# A two-helix minibinder on a cytidyltransferase-like domain

The surface this binder covers is a stretch of hydrophobic helix faces and proline-rich loops, bordered by charged side chains. It belongs to a cytidyltransferase-like domain-containing protein from an Acidobacteriaceae bacterium, and the binder is a 64-residue minibinder with two helices. All structures and binding effects described here come from computation, and none has been measured.

Target sequence: MSLDTRSKIITEQKAAALVQNRPVKLVSGHFDPLLPQHVRELRRAAAADELLIVTVTNPPDPLLPPRARAELVAALAAVDYVIMSDAPSVQEDSAFTVKFIDLVMERHSRLST

Starting binder sequence: KKKKKKKEIKKMLKEFFKEIIETLKEEGKGKKDFKIASNYFKKYILKNSEEIYLKIIRKKKKRQ

Here is the predicted structure of the unmutated complex.
Amino acid sequence: MSLDTRSKIITEQKAAALVQNRPVKLVSGHFDPLLPQHVRELRRAAAADELLIVTVTNPPDPLLPPRARAELVAALAAVDYVIMSDAPSVQEDSAFTVKFIDLVMERHSRLST
Amino acid sequence: KKKKKKKEIKKMLKEFFKEIIETLKEEGKGKKDFKIASNYFKKYILKNSEEIYLKIIRKKKKRQ
Repeated sequence: MSLDTRSKIITEQKAAALVQNRPVKLVSGHFDPLLPQHVRELRRAAAADELLIVTVTNPPDPLLPPRARAELVAALAAVDYVIMSDAPSVQEDSAFTVKFIDLVMERHSRLST
Repeated sequence: KKKKKKKEIKKMLKEFFKEIIETLKEEGKGKKDFKIASNYFKKYILKNSEEIYLKIIRKKKKRQ
């Protein structure tokens, strides 16, 4: 019986316990939104014997709420567990989010013609 | 006319996010689990598309 995606979202305390008992790769990002390029990088992040734990962090004024981003990341086959951060972050939007914004604005400008 | 423009923007965002979800579908752990997560994501986009668009505009202007 496989666990549903929401059970893959764990606390920092649970993650710490996992780290004590087995190899873990820790990765973080905003995933605002999650893009195919993120997934390619996540698939390369962990060695074969490592669990991949991803922390979903928050940019300023995020496009999407943390739960939406975290649940989608947790649904990926490459990701074993997700930590959802509720704390605001001082980290700026990622290059991925910037590229997404540019693509939206390009498509919008075509509506204006 | 402003209301008509808002409907076009909502449709554009819905389609754009739908394209992203379709691309990610093959990366999902299982079809059922990914469908549940993507449905929550899609519902949020549909309900909040105008707010999301305004944030996109603000972030674009801030970089200029």

Each mutant carries substitutions in the binder and is compared with the template, the best design up to that point. The starting binder is the first template.

## The edges of the interface

Q: Early in helix 2, binder D33 only grazes the target's N-terminus and A75, while F34 rests on the target's L72 and A75. What does D33I+F34L do?

A: Predicted affinity decreases. I33 reaches target A75, but L34 keeps no lasting contact, and binder I21 and A37 come away from target L72. The aromatic ring may be needed to cover this patch, though the two substitutions cannot be judged separately.

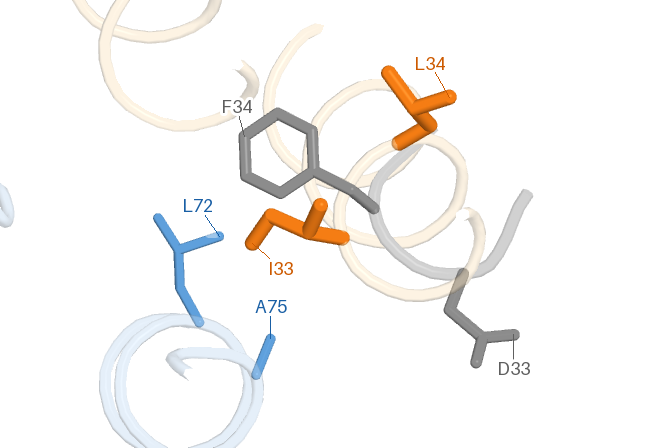
D33I+F34L near target L72 and A75, with the old binder overlaid on the new pose; in the close-ups, old side chains are gray, new ones orange and target residues blue. Throughout, dashed lines are the polar contacts of just the one model drawn; a bond that most other predictions lack is treated as absent in the text.

Q: Binder K4, at the start of helix 1, has no regular partner on the target. How does K4Y fare?

A: It is predicted to be neutral, and the template is kept. Y4 lies against target H108 while binder I9 loses that same contact, so one probably just stands in for the other.

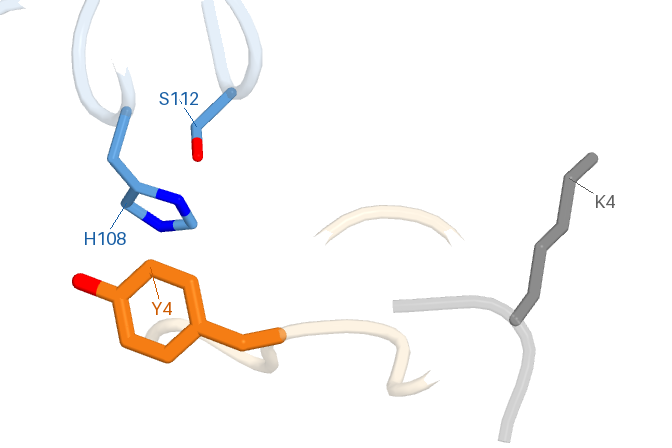
K4Y with target H108 and S112, the old binder overlaid on the new pose.

Q: Binder K5 hydrogen-bonds to target S112. K59, in helix 2, bonds to the backbone of the target's P60 and D61, forms a salt bridge with D93 and leans on L63 and I101. What follows from K5A+K59Y?

A: This mutant is expected to be a much weaker binder. A5 is out of contact, and Y59 retains only target I101. Tyrosine cannot reproduce lysine's charged tip, which makes the lost polar network a likely cause, although K5A may contribute.

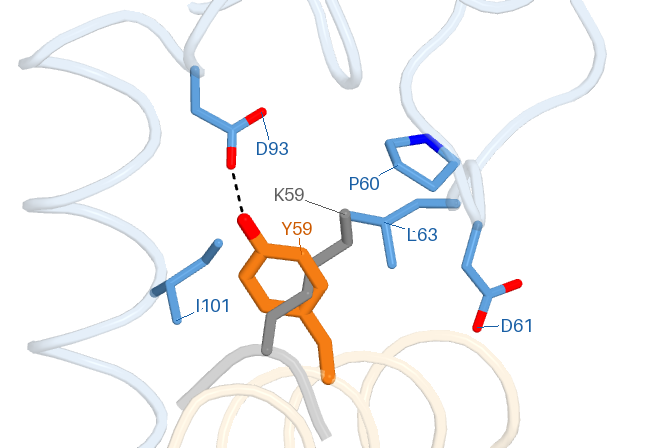
K59Y with target P60, D61, L63, D93 and I101.

Q: Binder M12, in helix 1, sits against the target's R107, H108 and L111. What is the effect of M12I?

A: It is predicted to be tolerated, with no clear gain, so M12 stays. Isoleucine meets the same target residues, suggesting that either hydrophobic side chain serves in this setting.

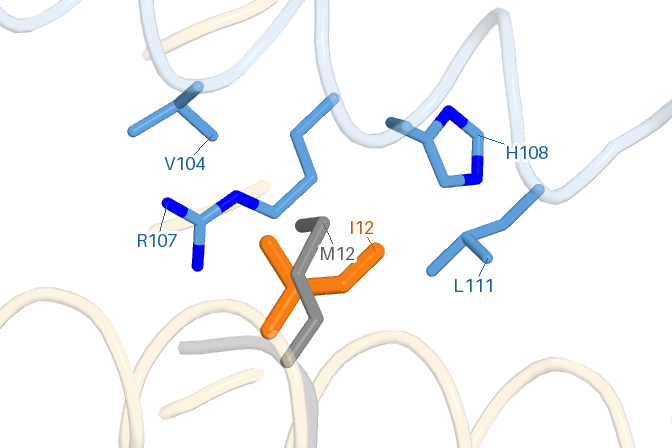
M12I with target V104, R107, H108 and L111.

## The length of helix 1 and the end of helix 2

Q: Binder L24 nestles against the target's L34, L35 and P36, and I57 touches target M105. What happens with L24R+I57V?

A: The modelled interface deteriorates sharply. V57 still meets M105, but R24 only brushes the target's L34, L72, A75 and L76, and binder I21 and F34 lose target L72. A charged group in this nonpolar hollow is the more plausible culprit, though it is not tested alone.

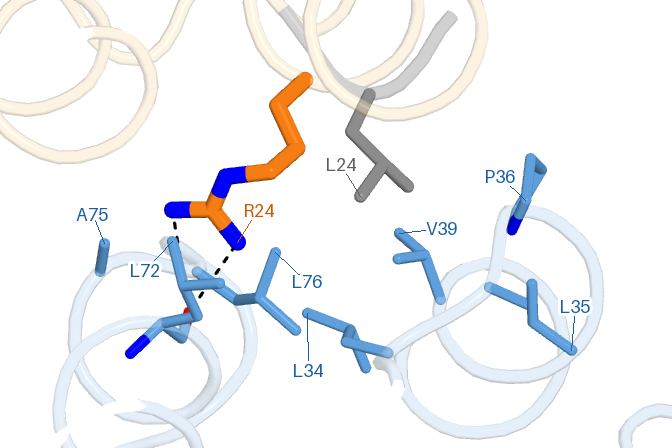
L24R with target L34, L35, P36, V39, L72, A75 and L76.

Q: Midway along helix 1, binder F16 lies across the target's F100, L103, V104 and R107. What comes of F16Y?

A: The substitution is predicted to be deleterious. Y16 keeps target F100 and L103 but loses V104 and R107, and the salt bridge from binder E19 to R107 breaks. The added hydroxyl may shift the ring enough to disturb the packing and ion pair around it.

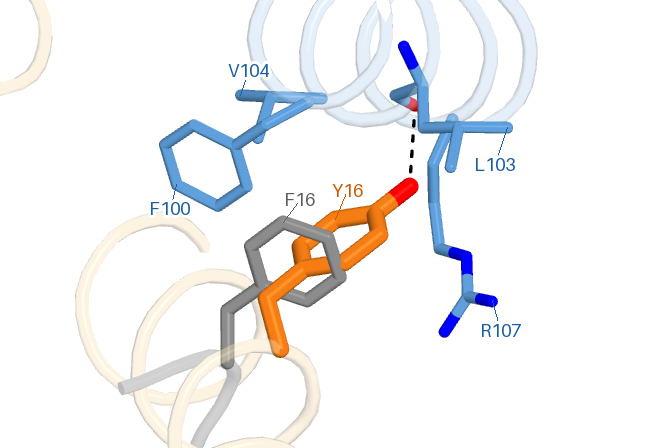
F16Y with target F100, L103, V104 and R107.

Q: Binder F17 contacts the target's P33 and F100. Near the binder's C-terminus, R63 touches target V98 and pairs with D102. How does F17Y+R63Q compare?

A: A weaker binder is expected. Y17 has no stable contact, and uncharged Q63 merely skims the target, without the salt bridge. Either loss could account for the result.

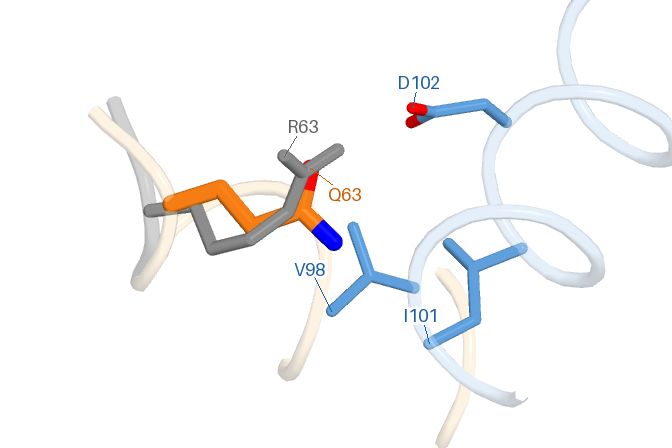
R63Q with target V98, I101 and D102.

Q: At the end of helix 1, binder E27 touches target V39 and pairs with R43. In helix 2, K55 pairs with target D61, bonds to the P62 backbone and rests on L63. What does E27F+K55F bring?

A: Predicted affinity decreases steeply. The complex has no reliable modelled arrangement, so the new contacts cannot be read. Phenylalanine can form neither salt bridge, and losing both together may leave the binder poorly anchored.

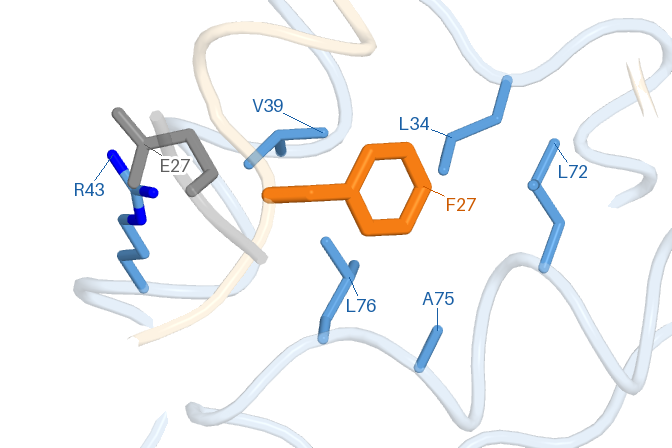
E27F with target L34, V39, R43, L72, A75 and L76.

Q: Binder Y53, in helix 2, both leans on target H108 and hydrogen-bonds to it. What is the result of Y53S?

A: It is predicted to be damaging. S53 makes no persistent contact, and farther off binder I21 and L24 lose target L72 and P36 respectively. Serine has a hydroxyl too, but is probably too short to deliver it.

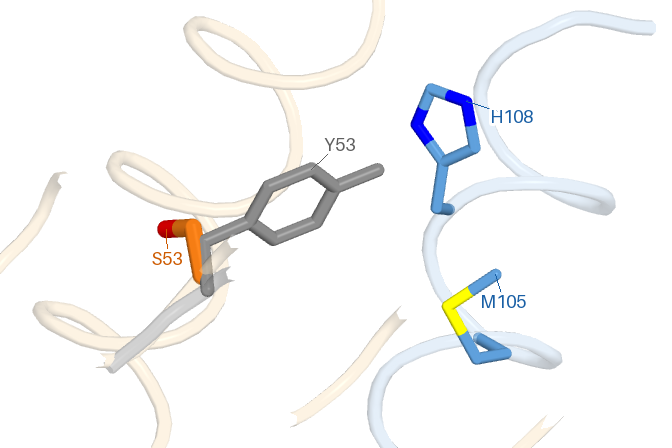
Y53S with target M105 and H108.

## The target's central and C-terminal helices

Q: Binder E27 meets the target's V39 and R43, while F41, in helix 2, covers the target's L64 and L72. Where does E27D+F41I lead?

A: The modelled interface improves, and this mutant becomes the template. D27 keeps V39 and the R43 salt bridge, and adds a backbone-to-backbone hydrogen bond with target A77. I41 fits against target A68 and L72. A few contacts elsewhere lapse, including binder I21 with target L72. The smaller side chains may let the helices settle more closely, but the credit belongs to the pair.

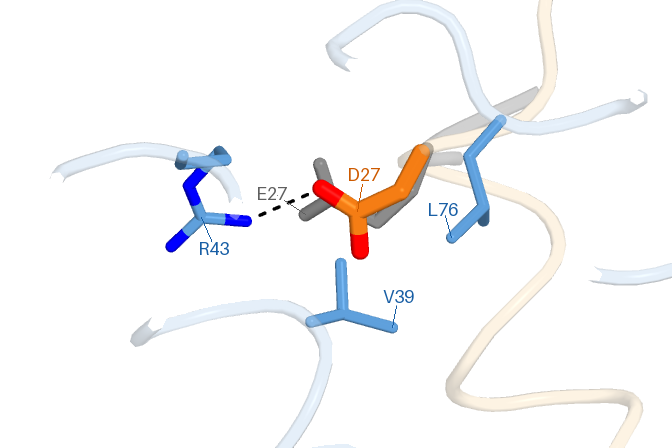
E27D with target V39, R43 and L76.

Q: Binder E15 has no consistent target contact, and F34 lies on the target's L72 and A75. What does E15D+F34N do to the new template?

A: The pair is predicted to be strongly deleterious. D15 scarcely reaches target R107, and N34 only grazes A75. A small polar amide is a poor cover for a hydrophobic patch. Together with the earlier mutant containing F34L, this suggests that the ring matters, although neither isolates it.

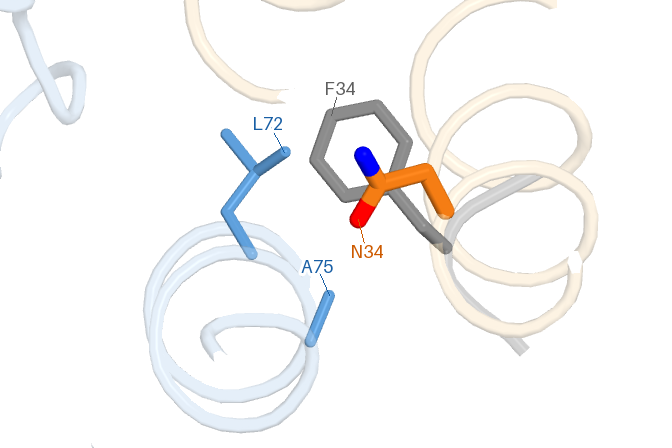
F34N with target L72 and A75.

Q: Binder F16 spans the target's F100, L103, V104 and R107, and I52 touches target L63. What about F16W+I52A?

A: The result is expected to be a far weaker binder. W16 holds the hydrophobic partners but loses R107, and A52 hardly reaches L63. As with tyrosine, binder E19 loses its salt bridge to target R107 and I20 loses target F100. A larger ring seems to unsettle its neighbours, and trimming I52 may add to the cost.

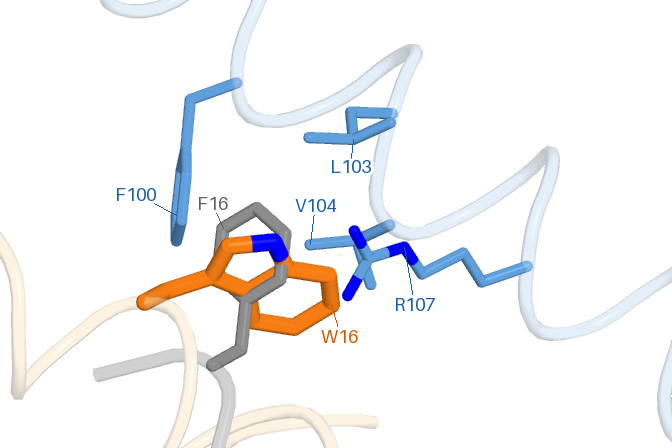
F16W with target F100, L103, V104 and R107.

Q: With binder F16 still against the target's F100, L103, V104 and R107, how does F16E fare?

A: Predicted affinity increases, and F16E joins the template. E16 gives up F100 and L103 but keeps V104, forms a salt bridge with R107 and hydrogen-bonds to H108. Binder K5 gains a bond to the backbone of target L111, and Y53 trades its H108 hydrogen bond for contact with L111. A position that looks hydrophobic is apparently better used to engage the arginine and histidine beside it.

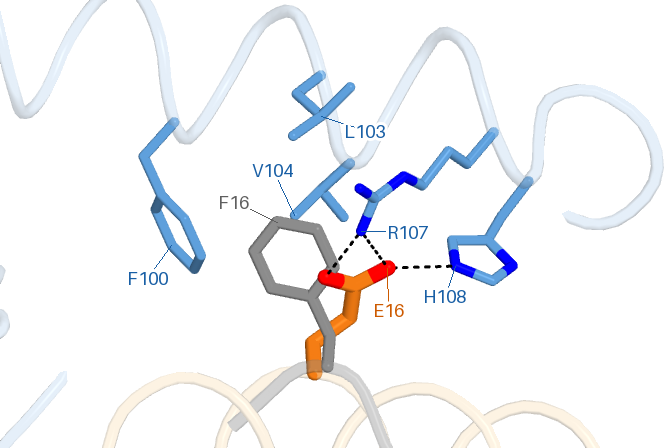
F16E with target F100, L103, V104, R107 and H108.

Q: Binder M12 now touches the target's V104, H108 and L111. What does M12I do in this background?

A: This time it is predicted to be damaging, and methionine is retained. I12 contacts target R107, H108 and L111, while binder E16 loses V104 and its hydrogen bond to H108. The stiffer, branched side chain probably interferes with the glutamate one turn away. A substitution's effect can thus depend on its neighbours.

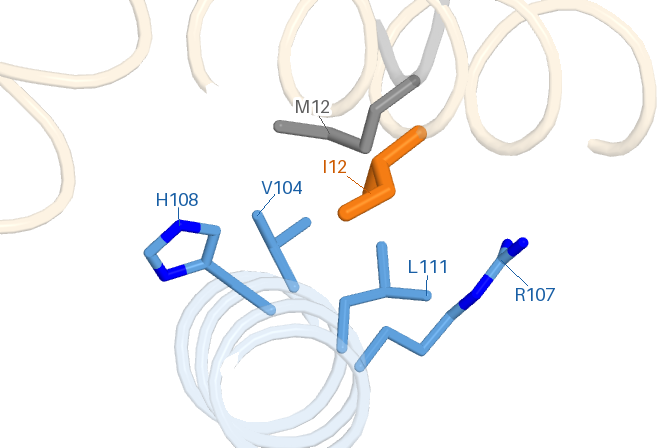
M12I with target V104, R107, H108 and L111.

## The binder's ends and the face of helix 2

Q: Binder K5 touches target L111 and bonds to its backbone, while K60 pairs with target D102 and rests on M105. What is the effect of K5S+K60Y?

A: Predicted affinity is essentially unchanged, and the template stands. S5 falls out of contact, but binder K4 picks up target H108. Y60 lies against the target's I101, D102 and M105. These new contacts may offset the lost hydrogen bond and salt bridge.

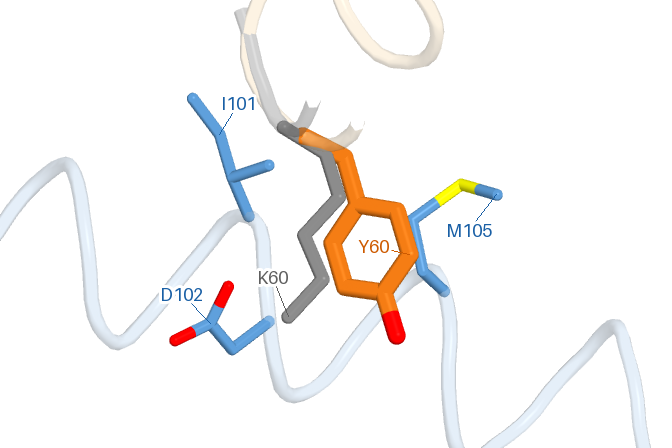
K60Y with target I101, D102 and M105.

Q: Binder F17 sits on the target's P33 and F100, and Y40 on the target's R67, A68 and E71. What follows from F17S+Y40L?

A: The modelled interface deteriorates severely. S17 holds no contact, L40 meets target E71 and L72, and the binder shifts position, with M12 losing target H108 and L111. Removing two aromatic rings probably takes away supports that set the helices in place, though their shares are unknown.

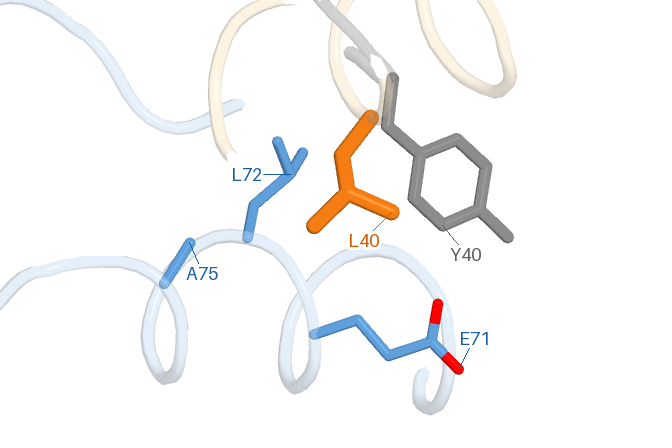
Y40L with target E71, L72 and A75, the old binder overlaid on the new pose.

Q: Binder S38, in helix 2, lies just at the edge of target L72. What does S38Y change?

A: The mutant is expected to be a weaker binder. Y38 does settle against L72, while binder A37 loses target E71. Crowding is possible, but the contacts offer no clear explanation.

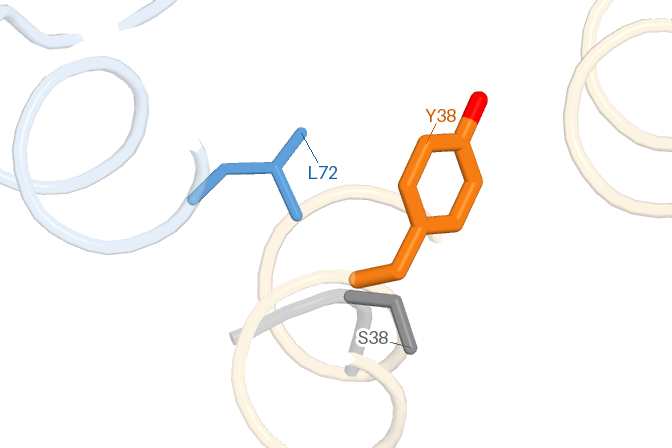
S38Y with target L72.

Q: Binder I9 touches target L111, and E16 engages the target's V104, R107 and H108. How does I9F+E16R compare?

A: It is predicted to be highly damaging. F9 meets target V104 and H108, and R16 puts a positive charge beside R107 where the salt bridge used to be. Repulsion would fit the benefit predicted for glutamate here, although I9F may share the blame.

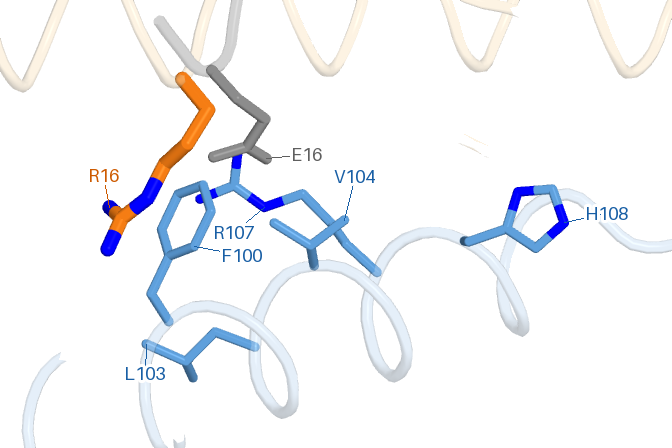
E16R with target F100, L103, V104, R107 and H108.

Q: In this template, binder D33 touches target T5 and hydrogen-bonds to its backbone, while lying near the similarly charged D4. What comes of D33Y?

A: Predicted affinity decreases, so D33 remains. Y33 only brushes the target's D4, R6 and A75, and binder I45 loses target L64. The hydrogen bond to T5 appears to be worth more than relief from the nearby negative charge.

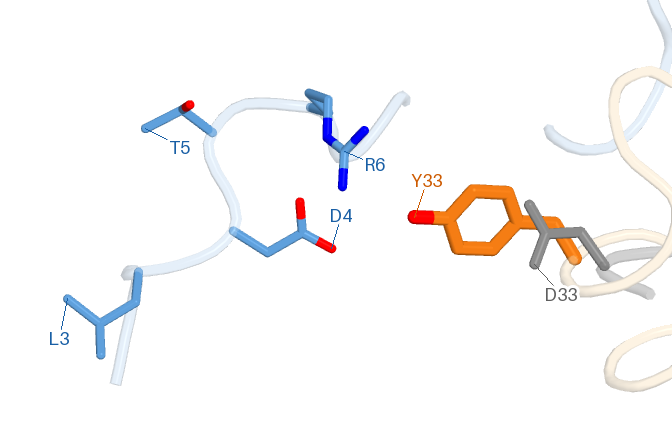
D33Y with target L3, D4, T5 and R6.

## The whole interface

The best design overall carries F16E+E27D+F41I. It is expected to be a much stronger binder than the starting design, and its interface is modelled with confidence.

Final binder sequence: KKKKKKKEIKKMLKEEFKEIIETLKEDGKGKKDFKIASNYIKKYILKNSEEIYLKIIRKKKKRQ

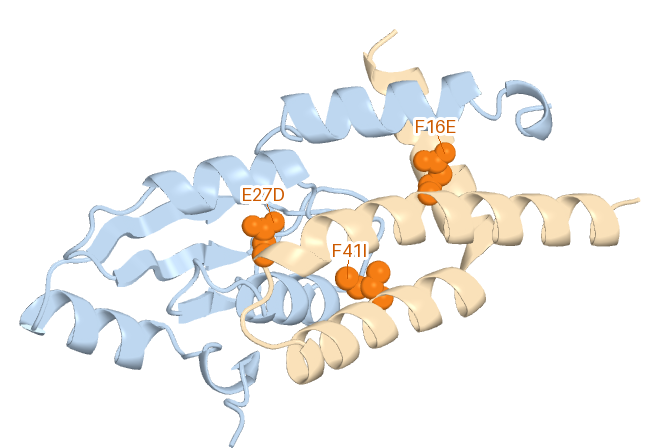
The final complex, with the target pale blue, the binder pale orange and the side chains that differ from the start as orange spheres.

The predictions favor a hydrophobic centre held by well-matched polar contacts. In the centre, they favor binder F17 on the target's P33 and F100, L24 by the target's L34 and P36, F34 on the target's L72 and A75, and Y40 and I41 around target A68. Most of this evidence comes from paired substitutions, so individual contributions are uncertain.

The clearest preference is at binder position 16, where glutamate engages target R107 and H108, with flexible M12 beside it. The predictions also favor an acid at binder position 27 facing target R43, D33 at the backbone of target T5, and the long reach of Y53. Binder K55, K59 and R63 complement the target's D61, D93 and D102 respectively, while positions 4, 5 and 60 appear more forgiving.

The predictions disfavor larger rings or a positive charge at binder position 16, polar replacements in the hydrophobic centre, and tyrosine at 33 or 38. Mutants with aromatics in place of K55 or K59 also fare poorly, so extra bulk is best not bought at the cost of the polar contacts along the target's loops.